# A minibinder on the loops of a DUF1643 protein

The surface this binder covers is made mostly of loops, with exposed backbone, a few hydrophobic side chains and scattered charges. It belongs to a DUF1643 domain-containing protein from Lachnospiraceae, and the binder is a helical miniprotein of 89 residues.

Target sequence: MPITEKATIRSKCTFSKDRKHKFLLTLEWEEKKPKAVVIMTSPAEANCIVTDLTTSLVIKNLHALGYGGCDLVNLGSKLHFNKLIVDKTEEDYNKENQEVIQRCVADEKNEKTIIAWGSCGEGNKRIQAYQKILLEKISDYQDKLFVIQDGRGKKGLHPLTPSIRNRWELVPFQIPKSQNQPSEQPTPPDVATVEEKPQESEVSAKEAPENQQSEETAE

Starting binder: GEEELRRMVRELREMYEDADRIFQRLFDDDDFDPEDFDSEDDDFYEQHTYMESLVDDLEELFDNVDEEALRNTYRRYRRGYRRLRRKYG

A model of the two together, with the target as the first chain:
């Protein structure tokens, strides 16, 4: 006798009034399990029914890690965000987008926040500035911040990264603090104690996968 | 100048289209497993996926282009594209 299982995924999207910006996609499939925030680069789909490869990989990997839902958010909120085009209106929405992200990160239901924007800021000072502003806004939640690592120790990967698509390893992310002088460290760098200071900051931001924006739009 | 930037945009489109054909062939190959990409393959694939959404906009909205970001992106993409061609072309 075959057996039947039943499951539901609840999906909710939050848009700007003019619908040119998508601030949030919430997906929930198990209420009794924790959720995670996943911060990527740009939204692609205009509705909350049609999914893409990136979203499917996020659901698969979070499910495998024991999560029951997620809040998917992006560094840029404009649908089909283009990091090489200066759009004077993007700043009108950046503050609202960052506030949505901060509220998601602060929500106790979201056990972890996964910074997964790949290398989108590499070679791009404007994008690096947006990354810095966002990280400052969520710095109070430092203990909730994580990145995806591959088997070689490279961190800050995007879900579409081919080598980790089906195997996420989450490691802590440390937002760099503004120290007075770079050559003076509060603690010795080399002790048997690891993981308390993961490689972070500009390296994470620079190593975040740059290519995510294309996948979300191209389908 | 402007002529140089327009050349970079044209070259990006040409490289993108060729790289896309190479990736399409690789992912359509039953014997190929994308999880076997090395770190440099992953890096270029990431750049490639960003380029997909960019090429039409770069041509249409050229007057709004972030010139420094375009130059940096062009150099990185060309380097990765040349490597892709050597390895999989």
């Amino acid at each position: 006798m075959p057996i039947t299982e039943k499951a539901t995924i609840r999906s909710k999207c939050t848009f700007s009034k003019d619908r040119k910006h998508k601030f949030l996609l919430t997906l929930e499939w198990e209420e009794k399990k924790p959720k995670a925030v996943v911060i990527m680069t740009s939204p692609a789909e205009a509705n909350c029914i049609v999914t893409d490869l990136t979203t499917s990989l996020v659901i698969k990997n979070l499910h495998a890690l024991g999560y029951g839902g997620c809040d998917l958010v992006n560094l840029g909120s404009k649908l089909h965000f283009n990091k090489l085009i200066v759009d004077k209106t993007e700043e009108d929405y950046n503050k609202e987008n960052q506030e949505v992200i901060q509220r998601c990160v602060a929500d106790e239901k979201n056990e972890k926040t996964i910074i997964a924007w790949g290398s989108c800021g590499e070679g791009n000072k404007r994008i690096q500035a947006y990354q810095k502003i966002l990280l400052e806004k969520i710095s109070d939640y430092q203990d909730k911040l994580f990145v995806i690592q591959d088997g070689r120790g490279k961190k800050g990967l995007h879900p579409l990264t081919p080598s980790i698509r089906n195997r996420w390893e989450l490691v802590p992310f440390q937002i760099p603090k503004s120290q007075n002088q770079p050559s003076e460290q509060p603690t010795p760098p080399d002790v048997a104690t690891v993981e308390e200071k993961p490689q972070e900051s500009e390296v994470s931001a620079k190593e975040a996968p740059e290519n995510q924006q294309s996948e979300e739009t191209a389908e | 100048g402007e002529e140089e930037l327009r050349r970079m945009v044209r070259e990006l489109r040409e490289m993108y289209e060729d790289a896309d054909r190479i990736f399409q062939r690789l992912f359509d190959d039953d014997d190929f497993d994308p999880e076997d990409f090395d770190s440099e393959d992953d890096d270029f694939y990431e750049q490639h996926t960003y380029m997909e959404s960019l090429v039409d906009d770069l041509e249409e909205l050229f007057d709004n282009v972030d010139e420094e970001a375009l130059r940096n992106t062009y150099r990185r993409y060309r380097r990765g594209y040349r490597r892709l061609r050597r390895k999989y072309g």

Every structure and outcome here is a computed prediction, not a laboratory measurement. Each trial makes replacements in the binder and is compared with the baseline, the best design so far.

## The binder's loops

Binder D66, in the loop before helix 3, pairs its backbone with target L84 and rests against target V86. If D66S were made, would predicted binding suffer? Yes, severely: the model can no longer place the binder reliably. Serine has the same backbone atoms, so the aspartate side chain may matter through its charge or by shaping the loop.

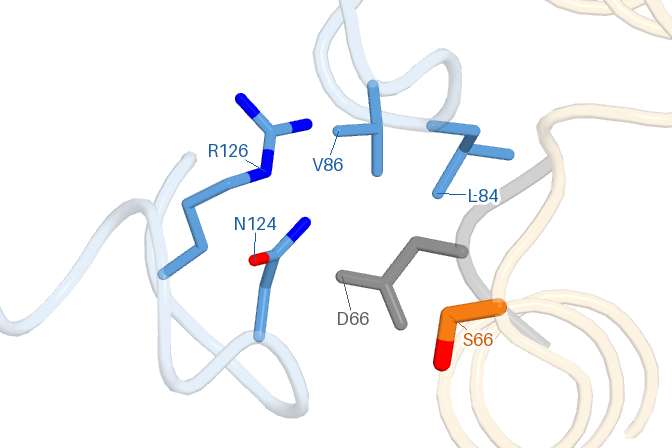
D66S on the baseline pose near target L84, V86 and R126, with the old side chain gray, the new one orange and target residues blue. Dashes in these pictures mark polar contacts in a single prediction; only those that persist from model to model count as bonds in the text.

Binder D38, in the loop before helix 2, only grazes target R152. Does modelled binding survive D38I intact? No, it weakens sharply, and no convincing complex forms. So light a contact explains little, though a branched hydrophobic residue may suit this acidic loop poorly.

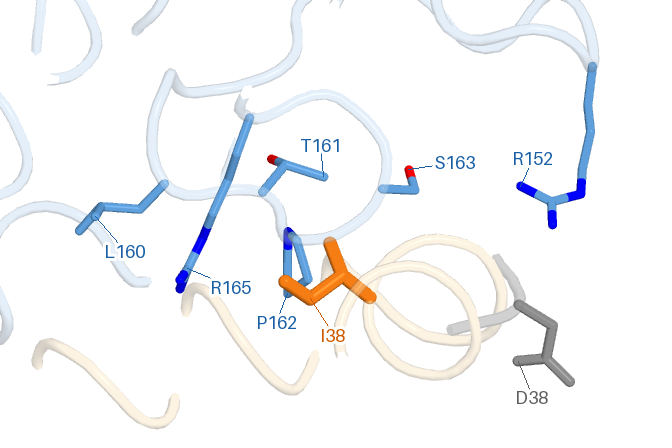
D38I on the baseline pose, near target R152, P162 and R165.

## The face of helix 2

Binder E46 lies against target G118 and S119, hydrogen bonding to the serine's backbone and side chain, while binder D57 hydrogen bonds to target N82. Briefly: E46I/D57F and predicted binding? The pair impairs it greatly, leaving the placement uncertain. Neither new side chain can hydrogen bond, a plausible cause, but their effects cannot be separated.

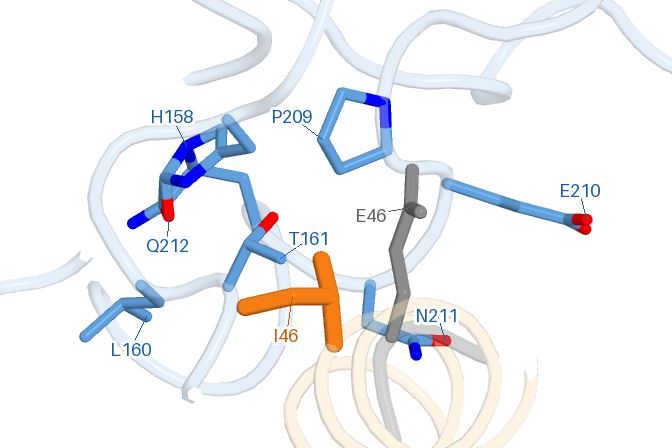
E46I on the baseline pose, near target H158, L160 and T161.

Binder T49 makes no lasting contact, and binder N64, in the loop after this helix, pairs backbones with target V86. Suppose only predicted improvements are worth making: does T49S/N64L qualify? It doesn't; expected binding falls steeply, with no dependable pose. Asparagine often supports turns that leucine fits less well, so N64L is the likelier cause, though it is not tested alone.

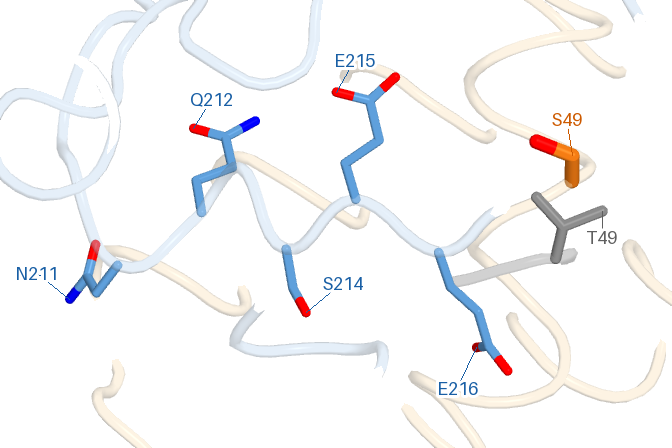
T49S, with target N211, Q212 and S214.

Binder Y50 touches target T41 and C120 and hydrogen bonds to the backbone of target W117. How would you characterise the impact of Y50T on the bound state? The modelled complex is strongly destabilised and loses its defined arrangement. Threonine is probably too short to keep those contacts or offer a substitute.

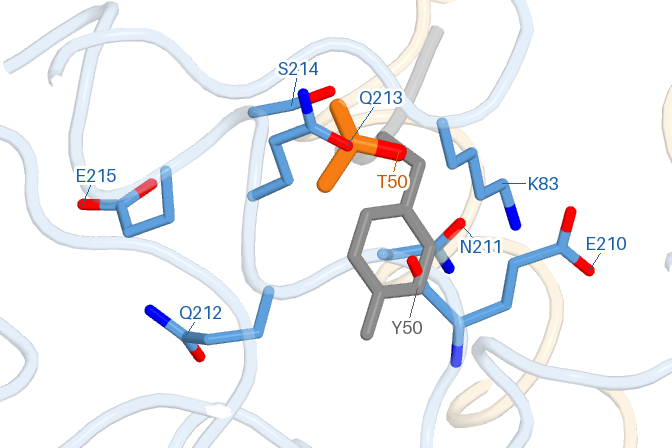
Y50T on the baseline pose, near target K83, N211 and Q212.

Binder D42 sits against target T161 and hydrogen bonds to the backbone and side chain of target S163, but lies near the like charge of target D150. Would D42Y hurt predicted binding? Yes, badly, and the model settles on no clear complex. Any relief from repulsion seems outweighed by swapping a compact hydrogen bond acceptor for a bulky ring.

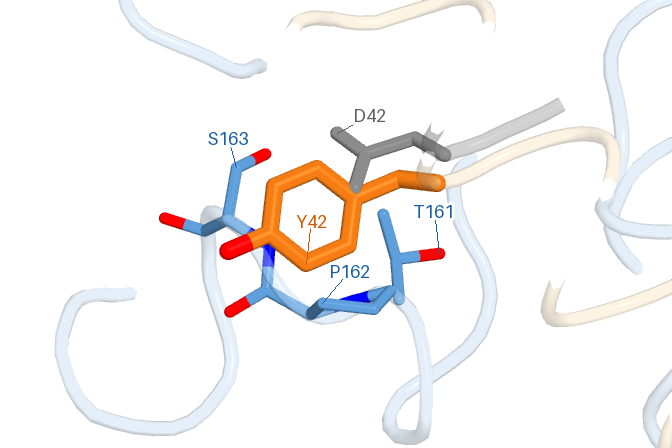
D42Y on the baseline pose, beside target T161, P162 and S163.

Binder D57 hydrogen bonds to target N82, and binder L61 leans on target I85. Does computed binding come through D57E/L61E intact? No, it is far weaker, without a trustworthy pose. The longer acid may overshoot N82, or a charge may be unwelcome against I85; either could be enough.

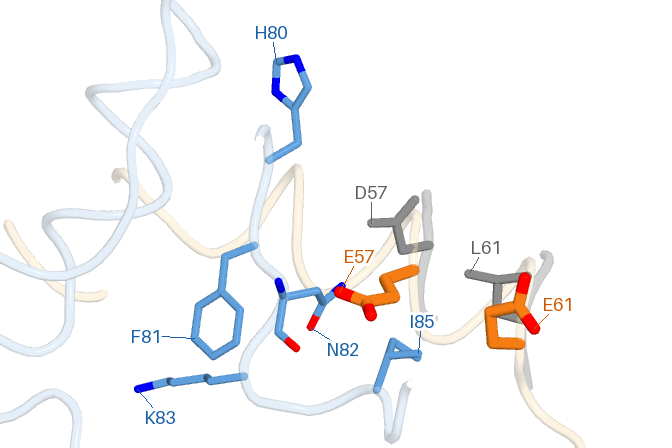
D57E/L61E on the baseline pose, near target N82, K83 and I85.

Binder F37, just before the helix, covers target P162 and hydrogen bonds through its backbone to target R152. Binder S53 brushes target F81 and N82. What does F37A/S53M do to predicted binding? It impairs it. A37 keeps the backbone bond but loses the proline, and M53 only skims N82. The binder moves, and its A69 leaves target N124. Losing the ring against proline is a reasonable explanation, though the methionine may contribute.

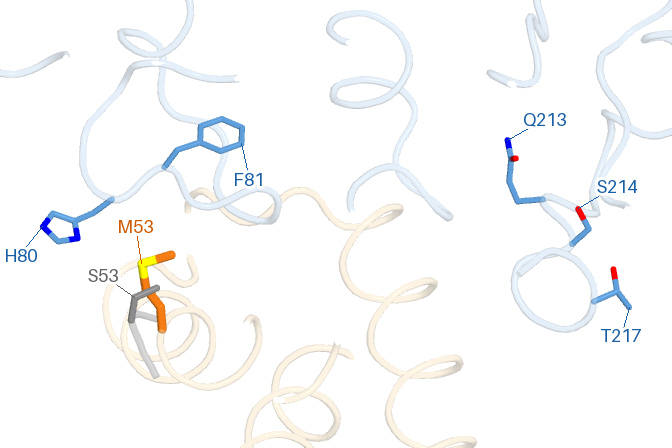
S53M, with target H80 and F81.

Binder L54 nestles against target N82 and L84. If only predicted gains count, does L54E qualify? It does; modelled binding goes up. E54 still touches both residues, and adds a backbone hydrogen bond with N82 and a salt bridge to target K83. The binder readjusts, giving up the contact between its A69 and target N124. Glutamate probably suits this spot because its methylene groups preserve some packing while its tip reaches the lysine. L54E joins the baseline.

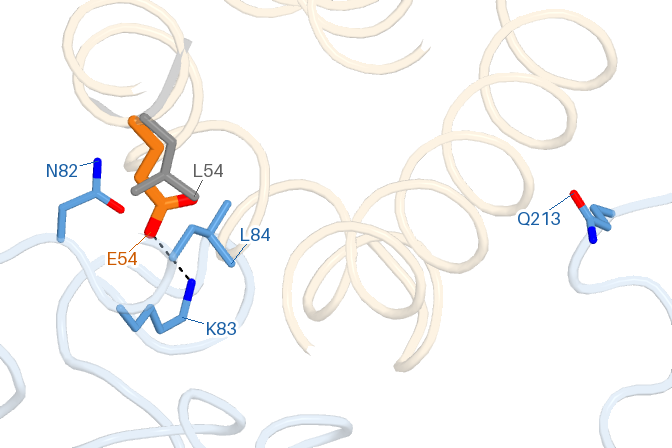
L54E, with target N82, K83 and L84.

## The flanks of the interface

In this baseline, binder D38 still grazes target R152. Binder D66 keeps its contacts with target L84 and V86 and also forms a salt bridge with target R126. How does D38L/D66A affect the bound state? It is predicted to be heavily destabilised. The binder adopts a different pose, with L38 faintly touching target L53 and T54, and A66 holding nothing consistently. Both positions have already resisted single replacements, so both lost aspartates may matter.

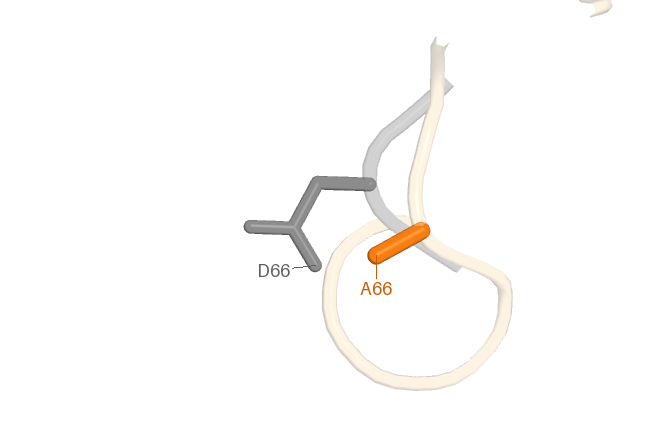
D66A, with the old binder laid onto the new pose and no target residue close enough to draw.

Binder N64 pairs backbones with target V86, while binder R86, in helix 3, has no regular partner. If N64A/R86Q were made, would expected binding suffer? Yes, greatly, and the binder's position becomes doubtful. Suspicion again falls on loop shape at position 64, although R86Q could disturb the binder's own fold.

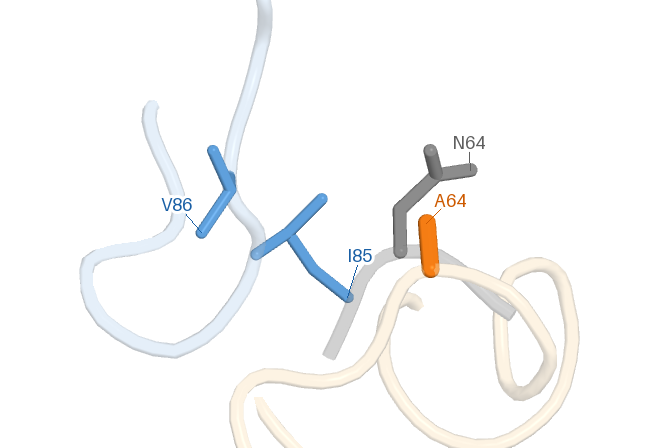
N64A on the baseline pose, beside target I85 and V86.

Binder E40, early in helix 2, makes no persistent contact, and binder Y50 now only brushes target T41, S42 and H158. Does predicted binding withstand E40F/Y50W? No, it drops sharply, and no reliable complex emerges. Tryptophan may crowd the site, or phenylalanine may sit badly at an exposed position, but the contacts do not decide the matter.

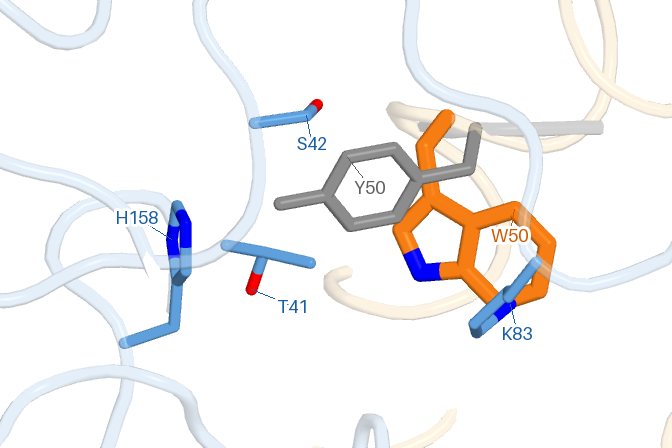
Y50W on the baseline pose, near target T41, S42, K83 and H158.

Binder P34, in the loop before helix 2, lightly touches target P162 and S163, and binder R85, in helix 3, has no consistent target partner. In brief: P34Y/R85Y and modelled binding? They impair it severely, leaving the pose unresolved. These sparse contacts do not explain the loss; removing proline's restraint on the loop is one possibility.

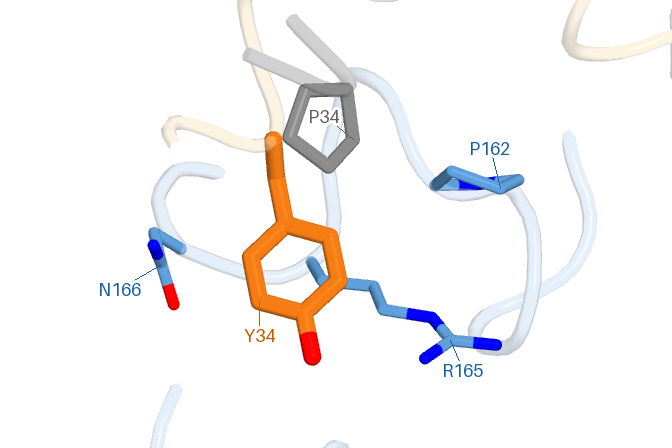
P34Y, with target P162, R165 and N166.

Binder N64, once more, pairs its backbone with target V86. Would N64D make a shortlist of predicted improvements? It wouldn't; computed binding goes down a long way. The binder slips, D64 loses its hold on the target, and binder E54 loses its backbone bond with target N82. This replacement stands alone, so the side chain matters even though the contact uses backbone. Aspartate has nearly the same shape, which suggests a need for asparagine's neutral amide.

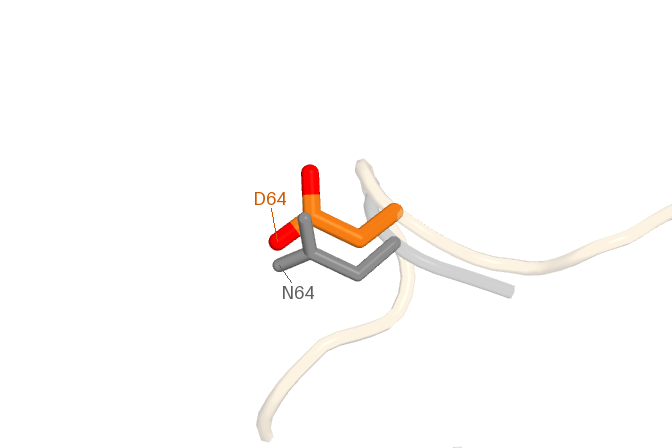
N64D, with the old binder laid onto the new pose and no target residue near enough to show.

## The middle of helix 2 and the loop beyond

Binder E40 has no stable contact, while binder E46 lies against target G118 and hydrogen bonds to target S119. How would you describe the bound state after E40D/E46Q? The prediction is far less stable, with no credible placement. Glutamine swaps an accepting oxygen for a donor, which may spoil the fit to S119, but E40D could also affect the helix.

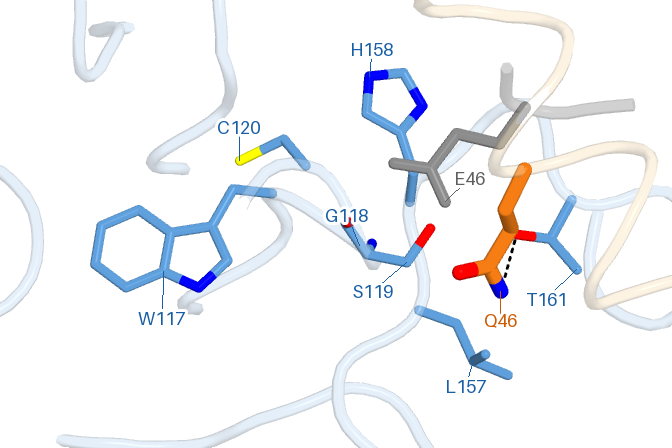
E46Q, with target G118, S119 and H158.

Binder E54 engages target N82, K83 and L84, and binder R86 remains without a steady partner. Would predicted binding suffer under E54L/R86Y? Yes, heavily, and the complex becomes ill-defined. Leucine cannot make the K83 salt bridge. Yet the starting design holds its pose with leucine here, so R86Y may share the blame.

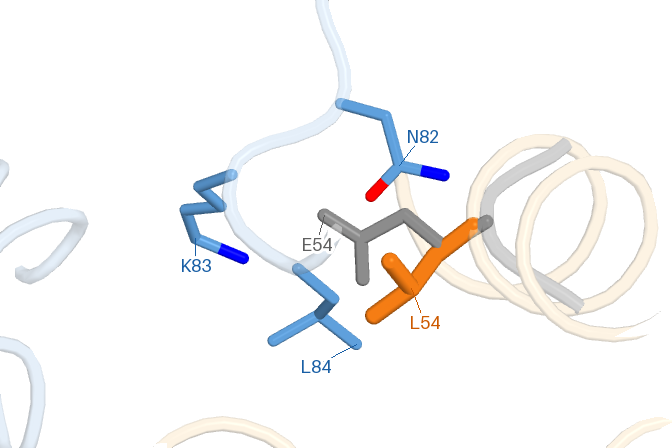
E54L on the baseline pose, beside target N82, K83 and L84.

Binder T49 now rests against target L160, while binder Y50 skims target T41, S42 and H158. Does modelled binding survive T49S/Y50E intact? Yes, and it improves. The pose adjusts, S49 keeps only a light touch on L160, and E50 forms a salt bridge with target K83. A second acid near that lysine is the likely benefit, and one that neither threonine nor tryptophan could supply. Still, no trial isolates either replacement, and both enter the baseline.

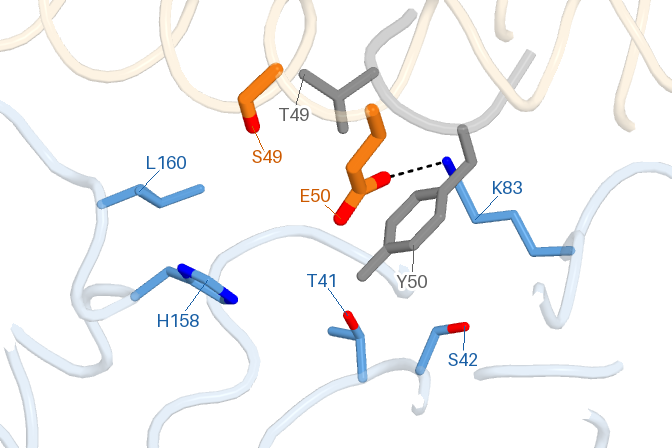
T49S/Y50E, with target K83, H158 and L160.

Binder E11, in helix 1, makes no lasting target contact, and binder V65, in the loop after helix 2, grazes target L84, I85 and V86. What becomes of predicted binding with E11D/V65F? It weakens. D11 stays uninvolved and F65 merely grazes the same residues. As the binder shifts, its E46 gains a hydrogen bond to target S119, but its L61 leaves target I85 and its D66 stops resting against target V86. The larger ring may pry this loop away, although E11D cannot be excluded.

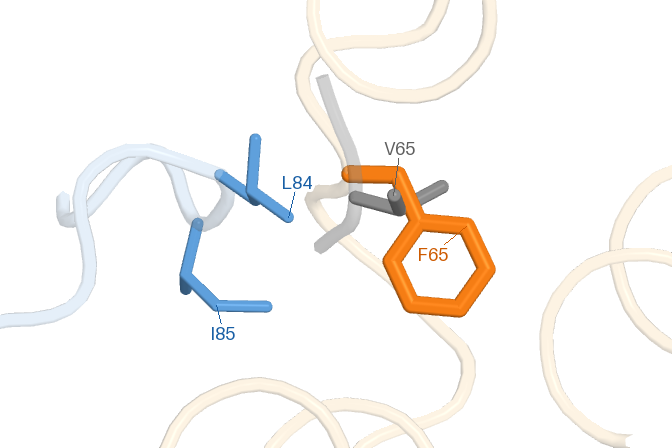
V65F near target L84 and I85, with the old binder laid onto the new pose.

## What this target wants

The best design carries T49S/Y50E/L54E. It is predicted to bind far better than the start, with a confidently modelled interface.

Final binder: GEEELRRMVRELREMYEDADRIFQRLFDDDDFDPEDFDSEDDDFYEQHSEMESEVDDLEELFDNVDEEALRNTYRRYRRGYRRLRRKYG

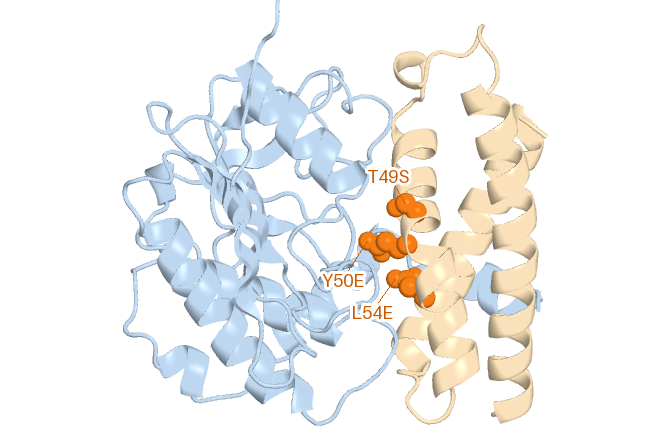
The final complex, with the target pale blue, the binder pale orange and the side chains that differ from the start as orange spheres.

The predictions favor an acidic face on helix 2. Glutamates at binder positions 50 and 54 meet target K83, with the clearest evidence for E54. Binder D42 bonds to target S163 and R152, binder D43 pairs with target K154, and binder E46 and D57 hydrogen bond to target S119 and N82.

They also favor keeping the hydrophobic contacts: binder F37 and Y45 against target P162, and binder L58 and L61 against target L84 and I85. Binder N64 and D66 appear best left as asparagine and aspartate, pairing backbones with target V86 and L84, with D66 also reaching target R126. Helix 3 adds contacts from binder E68, N72 and R76 to target K125, G123 and E122, though no trial tests them.

The predictions argue against trading the hydrogen-bonding acids for bulky or hydrophobic residues, and against altering the loops on either side of helix 2. Even a lightly touching residue such as binder D38, or a close substitute such as N64D, can decide whether the modelled complex holds.